Reading a modelled antibody interface on a chorismate mutase domain, one variant at a time

The target is a chorismate mutase domain-containing protein from Holdemania, possibly one domain of a longer chain: MQDSLQQAREMINEIDAQMAELFEKRMSAVRQVLAYKRKHQLPILDASREQIVIEKGCALIQDPELKPYYEELLIKQMELSRRYQQVLLETK

The binder is an antibody Fv, and its starting sequences are: VH: QVQLQQSGPELVKPGASVKISCKASGYDFESYFMSWVKQRPGEGPEWIGRIYIGSGIISSTGKFKDKATLTADKSSNTAYIHLSSLTSEDSAVYFCARIISAPFDVYWGQGTTLTVSS VL: DIQMTQSPASLSASVGEAVTITCRLSENVGRVLAWYQQKQGKSPQLLVYRASTLAEGVPSRFSGSGSGTQFSLKINSLQPEDFGTYYCQHYVNAPWTFGGGTKLEIK

Modelled complex:
């Protein structure tokens, strides 16, 4: 019992480290998106693109129990990406 | 207390458009999706689509993509469905619902009856 | 899109009897399925979510079961207030779909 719990927590810790690395890479790409939007005078929010991201992201999840949870993660992630872009606009 | 109050019944002619409202209270309107559901007499409910109020993200079925437009007014806590090019097939009760999927929960409006008649 | 088939489409039963309604789906939804009761002229009322969890205030004579592509709603010892129409619904991801319904009438 305790060995299986410890093994699960060790796996989660390893995955969390990978997720943090991927989050930084994703936010680097978000900065590139913002640079393009500034150059072409486009708004931060692209509702049609965000719908596509949700649809494609949820399709990657094979366990149906997890799809609703992953959807909420994607919504929050896109909200934070927009907040980050807004902060960057304000700091020139 | 979550409450969803919909606008009253509509009687319209074929080819017209209609806008049905759903006023929300008792929760943070911007933090949730609002869903719309159609139910014809004697039939099961049919999900039309939803809008995430905070960002305007819309998901809808292909069947309704050109029929229904979902919008919201954050300042009045009101969601809307706009139905265009009406035919008798659009006669139904339309519900708004706050549907949360993780974990699941649902609150329904009282429904709005739309009758399309020549 | 996930196709949903309810059976039976209609059902007559007496107060005190037990009934079972089934829902079959074209795709595996795990346990991500809800059941509703609807009275004529009213909005649907949630009975069960996540296949078997009773919603707040729902009597214990209701029970849900199943996973994957086949689910059941059982009502033990029917009461007069249980007559109406029952729907299943998956909520895996958009588009969400409902079953066609089972009308439960008093015999």
């Amino acid at each position: 019992m305790q060995d299986s719990l410890q093994q699960a927590r060790e796996m989660i810790n390893e995955i969390d480290a990978q997720m943090a690395e991927l989050f930084e890479k994703r936010m680097s790409a978000v900065r590139q998106v913002l640079a393009y939007k500034r150059k072409h005078q486009l708004p931060i929010l692209d509702a049609s693109r965000e719908q596509i991201v949700i649809e494609k992201g949820c399709a990657l999840i094979q366990d149906p129990e997890l799809k609703p949870y992953y959807e909420e993660l994607l919504i929050k992630q896109m909200e934070l990406s927009r907040r980050y872009q807004q902060v960057l606009l304000e700091t020139k | 207390q979550v409450q969803l109050q919909q606008s009253g019944p509509e009687l319209v002619k074929p080819g017209a458009s209609v806008k049905i409202s759903c006023k929300a209270s008792g929760y943070d309107f911007e933090s949730y999706f609002m869903s719309w559901v159609k139910q014809r007499p004697g039939e099961g409910p049919e999900w039309i689509g939803r809008i995430y109020i905070g960002s305007g993200i819309i998901s809808s079925t292909g069947k309704f993509k050109d029929k229904a437009t979902l919008t919201a007014d954050k300042s009045s806590n009101t969601a809307y469905i706009h139905l265009s090019s009406l035919t008798s097939e659009d006669s139904a009760v339309y519900f708004c619902a706050r549907i949360i999927s993780a974990p699941f929960d649902v609150y329904w409006g009282q429904g709005t009856t739309l009758t399309v008649s020549s | 899109d996930i196709q949903m088939t309810q059976s039976p489409a209609s059902l007559s039963a007496s107060v005190g009897e037990a009934v079972t309604i089934t829902c079959r789906l074209s795709e595996n939804v795990g346990r991500v399925l809800a059941w509703y009761q609807q009275k004529q002229g009213k909005s649907p009322q949630l009975l069960v979510y996540r296949a078997s969890t009773l919603a707040e205030g729902v009597p214990s004579r209701f029970s849900g079961s199943g996973s994957g592509t086949q689910f059941s709603l059982k009502i033990n010892s029917l009461q007069p207030e249980d007559f109406g129409t029952y729907y299943c619904q998956h909520y895996v991801n958009a588009p969400w779909t409902f079953g066609g319904g089972t009308k439960l009438e008093i015999k």

Chorismate mutases convert chorismate to prephenate. The structures and effects below are all computed, not measured: they are likely outcomes according to a structural model, and nobody has verified them. Residue numbers run sequentially along each chain, so they don't follow an antibody numbering scheme.

The site is mostly helical. One part contains target Ala47, Glu50, Gln51 and Ile54, with Leu45 in a loop nearby. Another contains Pro64, Glu65, Lys67, Pro68 and Tyr69, next to loop residue Asp63. Glu71, Ile75, Met78 and Arg82 lie further along the chain. It is a mixed surface, with greasy patches between many acidic groups and a few basic ones.

In the starting model, VH covers the Glu50 to Ile54 stretch with Ile57, and Ile75 with Phe33 and Tyr52. VH Arg50 forms a salt bridge with target Glu71, and VH Ala102 sits against Pro68 and Tyr69. On the VL side, Arg50 pairs with target Glu65, the backbone of Arg31 hydrogen-bonds to that same glutamate, Val32 lies against it, and Val92 contacts Lys67.

1. The first mutation is serine 55 to alanine in VH CDR-H2, and the variant ranks higher than its parent, the starting design. Ser55 only grazes target Leu45 and Arg82. Ala55 is still a light contact, but it now also reaches Ala47 and Glu50. The serine hydroxyl has no modelled hydrogen bond to the target, so removing it probably costs little beside a nonpolar neighbour like Leu45. Ala55 is carried forward into the new parent.

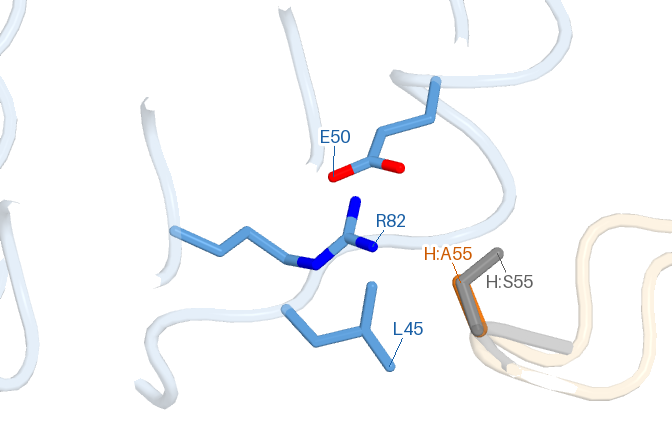
VH serine 55 to alanine, with the old side chain in gray, the new one in orange and target Leu45, Glu50 and Arg82 in blue. In every panel, a dashed line is a polar contact in that particular model; the text follows the consensus of the predictions, so the two can differ.

2. Next come two VL CDR-L1 mutations together, glycine 30 to leucine and arginine 31 to lysine. This variant is predicted to destabilize the complex strongly, so the parent stays. In the parent, Gly30 lightly touches target Pro64 and Glu65, while Arg31 packs against Glu65 and hydrogen-bonds to it through its backbone. With both changes, the model can't place either residue with confidence. A bulky, greasy leucine beside acidic Glu65 is a plausible problem, but this pair alone can't assign the blame.

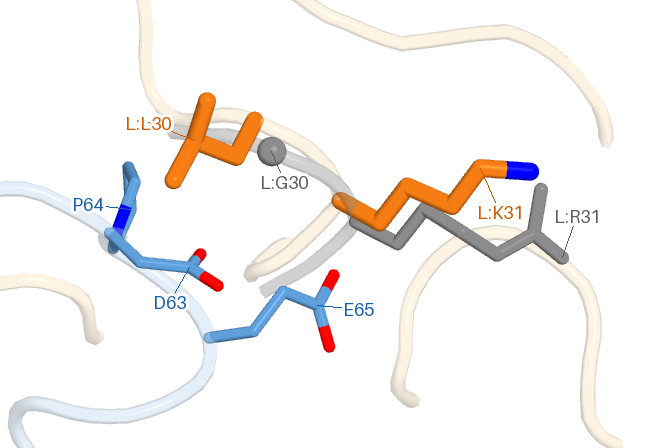
VL glycine 30 to leucine and arginine 31 to lysine, laid onto the parent's pose, with target Asp63, Pro64 and Glu65.

3. Here VL arginine 31 to lysine stands alone, and it comes out level with the parent, which is kept. The backbone hydrogen bond to target Glu65 survives, although the side-chain packing on that residue is gone. Lysine keeps the positive charge near an acidic residue, which may be why the swap is tolerated. It also shifts suspicion for the previous loss towards Leu30, or towards the combination.

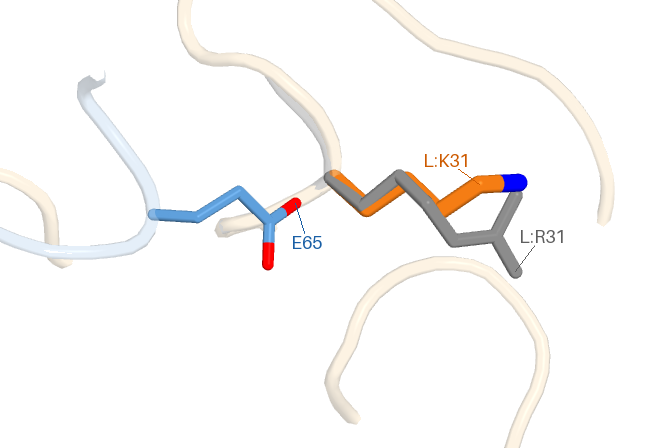
VL arginine 31 to lysine, with target Glu65.

4. The mutation is asparagine 28 to glutamine in VL CDR-L1, and the prediction hardly moves, so the parent is unchanged. Asn28 just brushes target Pro64, and Gln28 does the same. Elsewhere, VH Ser59 now packs on Gln51 and VL Val32 on Pro64, without a visible gain in rank. Both side chains are polar amides at the edge of the contact, so a small effect is reasonable.

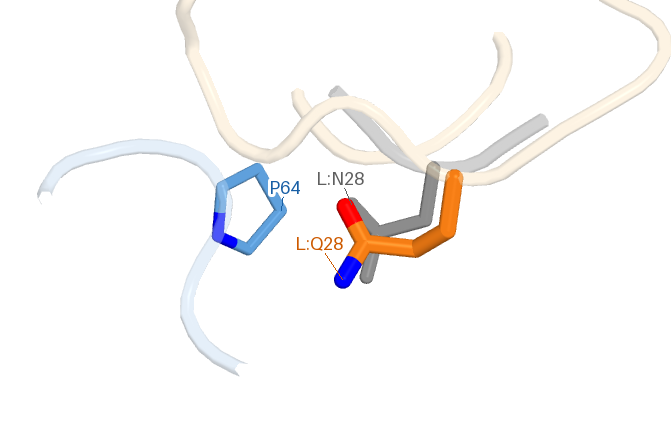
VL asparagine 28 to glutamine, with target Pro64.

5. This variant joins VL glycine 30 to leucine with VL arginine 50 to lysine, in CDR-L1 and CDR-L2. It ranks far lower, and the parent stands. The parent's Arg50 forms a salt bridge with target Glu65, and Gly30 lies lightly over Pro64 and Glu65. Neither replacement gets a dependable position in the model. Lysine could in principle still pair with glutamate, so Leu30 is again a suspect, but lysine 50 is never separated from it here.

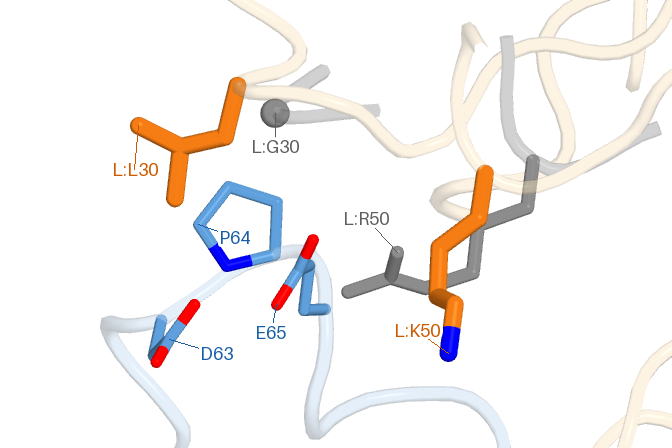
VL glycine 30 to leucine and arginine 50 to lysine, with target Asp63, Pro64 and Glu65.

6. Two distant mutations are combined: phenylalanine 33 to isoleucine in VH CDR-H1 and valine 92 to tryptophan in VL CDR-L3. The variant falls far behind in the prediction and isn't carried forward. In the parent, Phe33 covers target Ile75, and Val92 packs on Pro64 and Lys67. Afterwards, both placements are uncertain. Tryptophan is much larger than valine and may not fit, while isoleucine gives up an aromatic ring; their shares can't be separated.

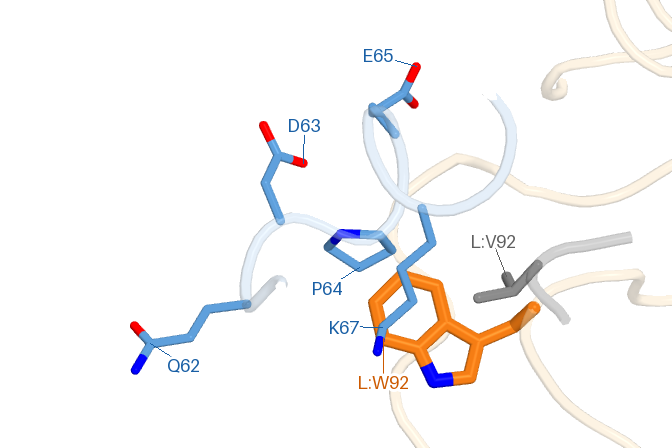
VL valine 92 to tryptophan, laid onto the parent's pose, with target Gln62, Asp63, Pro64, Glu65 and Lys67.

7. VH CDR-H2 takes two mutations, arginine 50 to glutamine and serine 59 to alanine. The variant ranks lower, and the parent remains. Arg50 makes the salt bridge with target Glu71, whereas Ser59 only skims Gln51. Neither new side chain is placed reliably. Glutamine is uncharged and can't replace that salt bridge, which is the likelier cost, although alanine 59 may contribute.

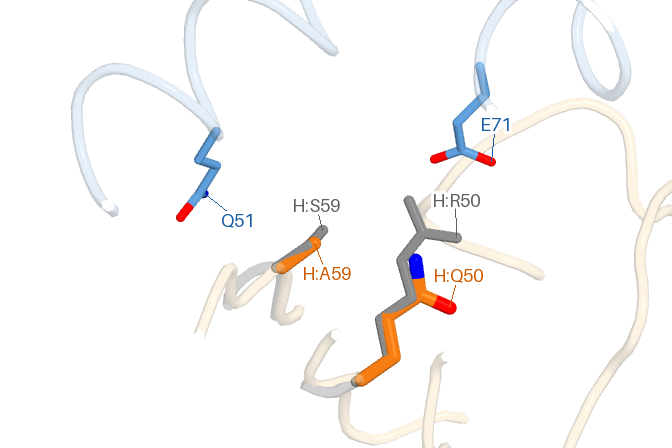
VH arginine 50 to glutamine and serine 59 to alanine, with target Gln51 and Glu71.

8. In VH CDR-H3, alanine 102 to methionine is predicted to destabilize the complex, and the parent is retained. Ala102 nestles against target Pro68 and Tyr69. The model is unsure where Met102 goes. Methionine is nonpolar too, so the difference is mainly size, and a longer side chain may be too much for this close contact.

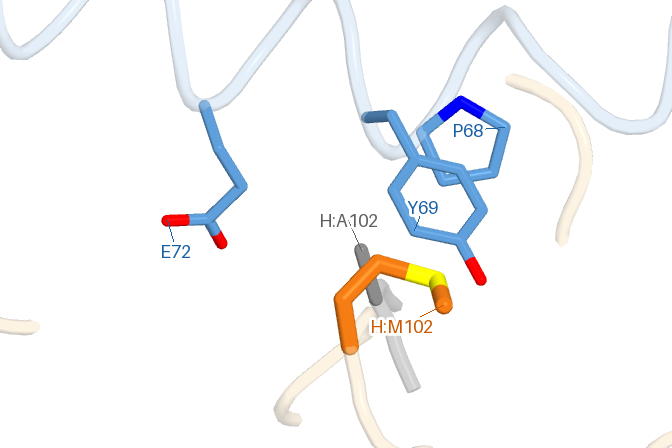
VH alanine 102 to methionine, with target Pro68, Tyr69 and Glu72.

9. Tyrosine 52 to leucine, in VH CDR-H2, leaves the ranking about where it was, so the parent doesn't change. Tyr52 packs on target Ile75, while Leu52 makes only a slight contact with it. Leucine is still nonpolar, which suits an isoleucine neighbour and may offset the lost ring. The contacts alone would suggest a small loss, and the prediction doesn't show one.

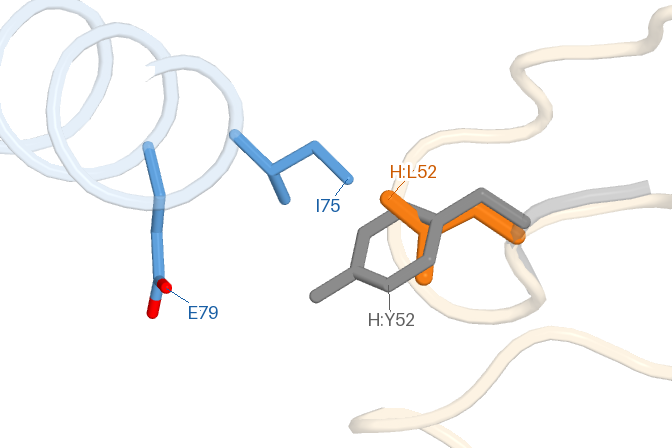
VH tyrosine 52 to leucine, with target Ile75 and Glu79.

10. The pair is glycine 54 to glutamate in VH CDR-H2 and tryptophan 96 to leucine in VL CDR-L3, and together they come out ahead in the prediction. Gly54 has no steady contact with the target, but Glu54 forms a salt bridge with Arg82, despite sitting near the like-charged Glu79. VL residue 96 has no steady target contact before or after. The new charge pair is the visible candidate for the gain, though leucine 96 could act indirectly. Both mutations enter the new parent, alongside Ala55.

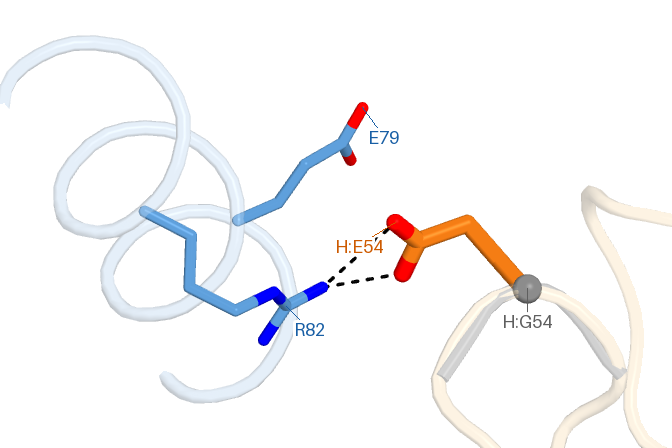
VH glycine 54 to glutamate, with target Glu79 and Arg82.

11. Isoleucine 57 to asparagine in VH CDR-H2 is paired with arginine 31 to leucine in VL CDR-L1. This variant ranks lower, leaving the parent in place. Ile57 packs on target Glu50, Gln51 and Ile54. Asn57 contacts Ala47 and Gln51 and gains a hydrogen bond to Gln51, but loses Glu50 and Ile54. Leu31 barely meets Glu65, without the backbone hydrogen bond. Less nonpolar cover at 57 and a lost positive charge at 31 could both hurt, and the pair doesn't say which matters more.

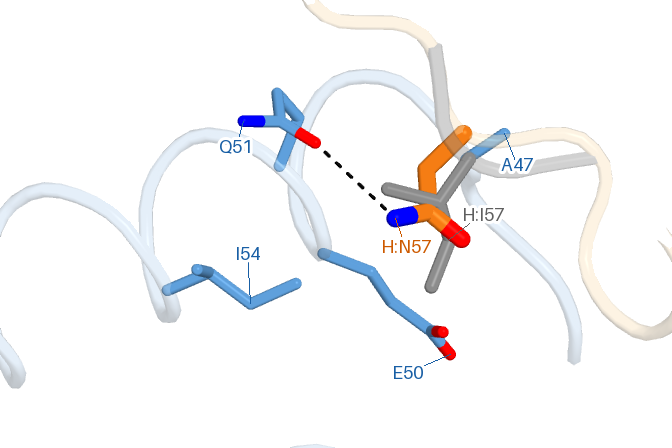
VH isoleucine 57 to asparagine, with target Ala47, Glu50, Gln51 and Ile54.

12. Valine 92 to leucine, alone in VL CDR-L3, is predicted to destabilize the complex severely, and the parent is kept. Val92 packs on target Pro64 and Lys67; Leu92 has no trustworthy placement. Leucine is only slightly larger and equally nonpolar, so the space here is probably tight. That would fit the poor showing of the variant with tryptophan 92 as well.

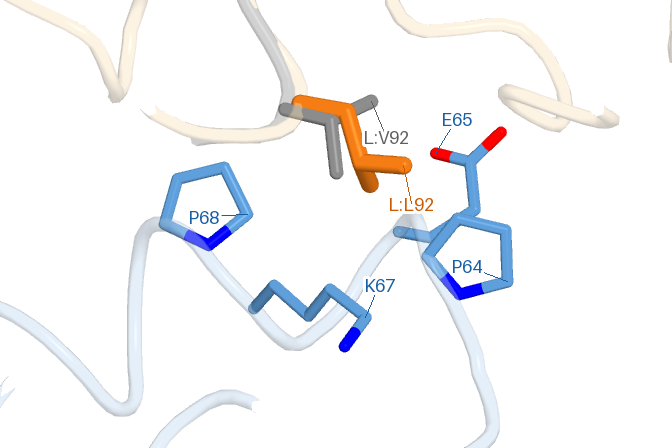
VL valine 92 to leucine, laid onto the parent's pose, with target Pro64, Glu65, Lys67 and Pro68.

13. Isoleucine 57 to tyrosine in VH CDR-H2 and glycine 30 to arginine in VL CDR-L1 arrive together, and the variant ranks higher. Tyr57 keeps the contacts with target Glu50, Gln51 and Ile54, adds Ala47, and hydrogen-bonds to Glu50 and Arg82. Arg30 packs on Asp63, Pro64 and Glu65 and forms a salt bridge with Asp63. Tyrosine offers both a ring and a polar hydroxyl, and arginine brings positive charge to an acidic patch, so either could help. Both are carried forward, and their shares are unknown.

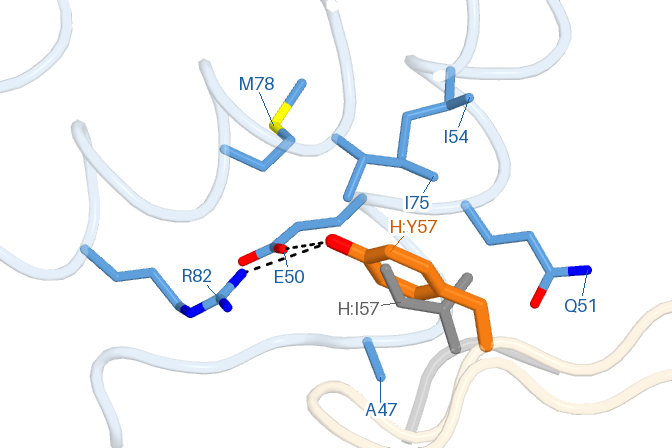
VH isoleucine 57 to tyrosine, with target Ala47, Glu50, Gln51, Ile54, Ile75, Met78 and Arg82.

14. VH CDR-H3 proline 103 to leucine is combined with VL arginine 30 back to glycine. The variant comes out behind, so the parent keeps Pro103 and Arg30. Pro103 has a faint contact with target Tyr69 that Leu103 lacks. Gly30 gives up the Asp63 salt bridge and most of the packing, although VL Arg31 now packs on Glu65. Losing a charge pair is a reasonable explanation, but leucine 103 may share the blame.

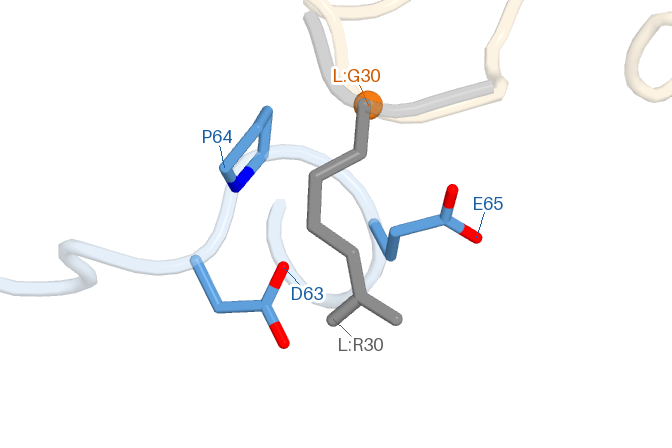
VL arginine 30 to glycine, with target Asp63, Pro64 and Glu65.

15. Alanine 55 to tyrosine in VH CDR-H2 drops the variant far below the parent, which stays. Ala55 lightly touches target Leu45, Ala47 and Arg82. Tyr55 packs on Glu79 and Arg82 instead, and VH Tyr57 picks up Ile75, yet VH Glu54 loses its salt bridge with Arg82. The bulky ring probably disturbs that charge pair, so the extra packing doesn't pay for itself.

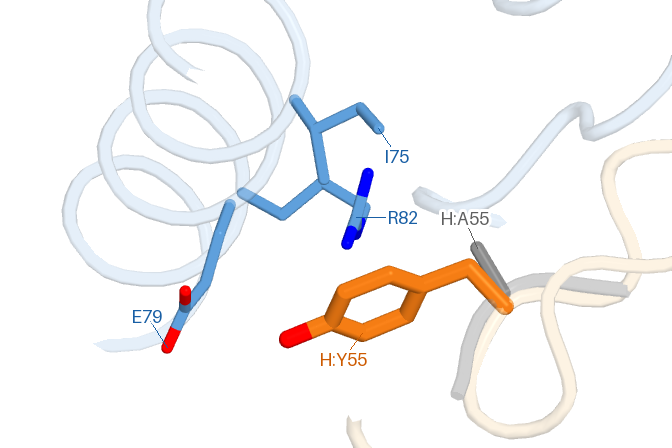
VH alanine 55 to tyrosine, with target Ile75, Glu79 and Arg82.

16. Arginine 50 to serine, a single mutation in VH CDR-H2, is predicted to destabilize the complex strongly, and the parent is unchanged. Arg50 holds the salt bridge with target Glu71; Ser50 can't be positioned confidently. Serine is short and uncharged, so it can't replace that ion pair. The earlier loss with glutamine 50 fits the same reading.

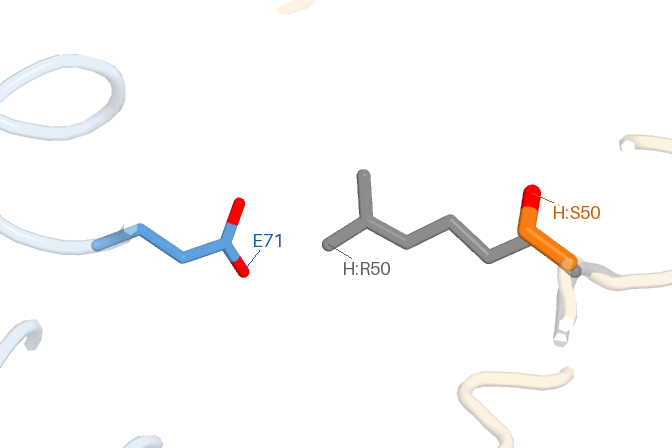
VH arginine 50 to serine, laid onto the parent's pose, with target Glu71.

The overall best design is therefore the parent of that last variant. It carries VH Glu54, Ala55 and Tyr57 and VL Arg30 and Leu96, and it ranks far higher than the starting design, with moderate confidence in its modelled interface: VH: QVQLQQSGPELVKPGASVKISCKASGYDFESYFMSWVKQRPGEGPEWIGRIYIEAGYISSTGKFKDKATLTADKSSNTAYIHLSSLTSEDSAVYFCARIISAPFDVYWGQGTTLTVSS VL: DIQMTQSPASLSASVGEAVTITCRLSENVRRVLAWYQQKQGKSPQLLVYRASTLAEGVPSRFSGSGSGTQFSLKINSLQPEDFGTYYCQHYVNAPLTFGGGTKLEIK

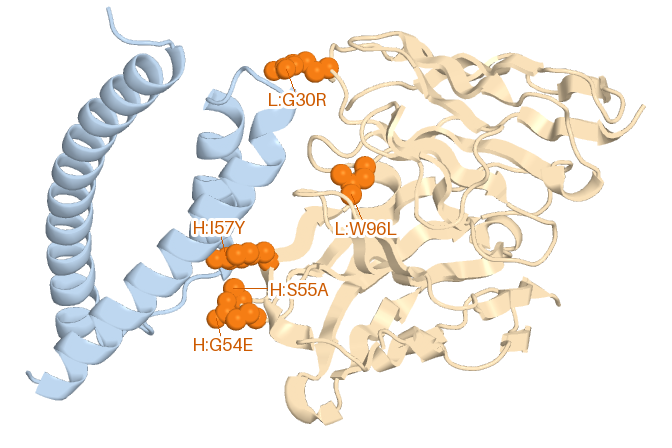
The whole final complex, with the target in pale blue, the binder in pale orange and the side chains that differ from the start as orange spheres.

What does this target want from a binder? The predictions favor positive charge facing its acidic residues. VH Arg50 opposite target Glu71 has the clearest support, because serine alone is costly there. VL Arg50 opposite Glu65 looks similar, but its only replacement came with leucine 30. At VL 30, arginine can reach Asp63 and appears in the best design, while both variants with leucine do very badly; all of those results involve paired mutations. At VL 31, lysine serves about as well as arginine, and leucine is doubtful.

Around target Arg82, the predictions favor a glutamate at VH 54 and a small residue at VH 55, where alanine beats serine and tyrosine is very unfavorable. VH 57 seems to want a broad side chain that covers the Glu50 to Ile54 stretch and can also hydrogen-bond, as tyrosine does, though its benefit was never isolated.

Keep the snug spots small and nonpolar: valine at VL 92, against Pro64 and Lys67, and alanine at VH 102, against Pro68 and Tyr69. An aromatic residue at VH 33 suits Ile75 in the model, but its replacement was only seen alongside tryptophan 92. VH 52 tolerates leucine and VL 28 tolerates glutamine, so they look like places with some freedom. Above all, avoid removing the charge at VH Arg50 or adding bulk where the fit is already close.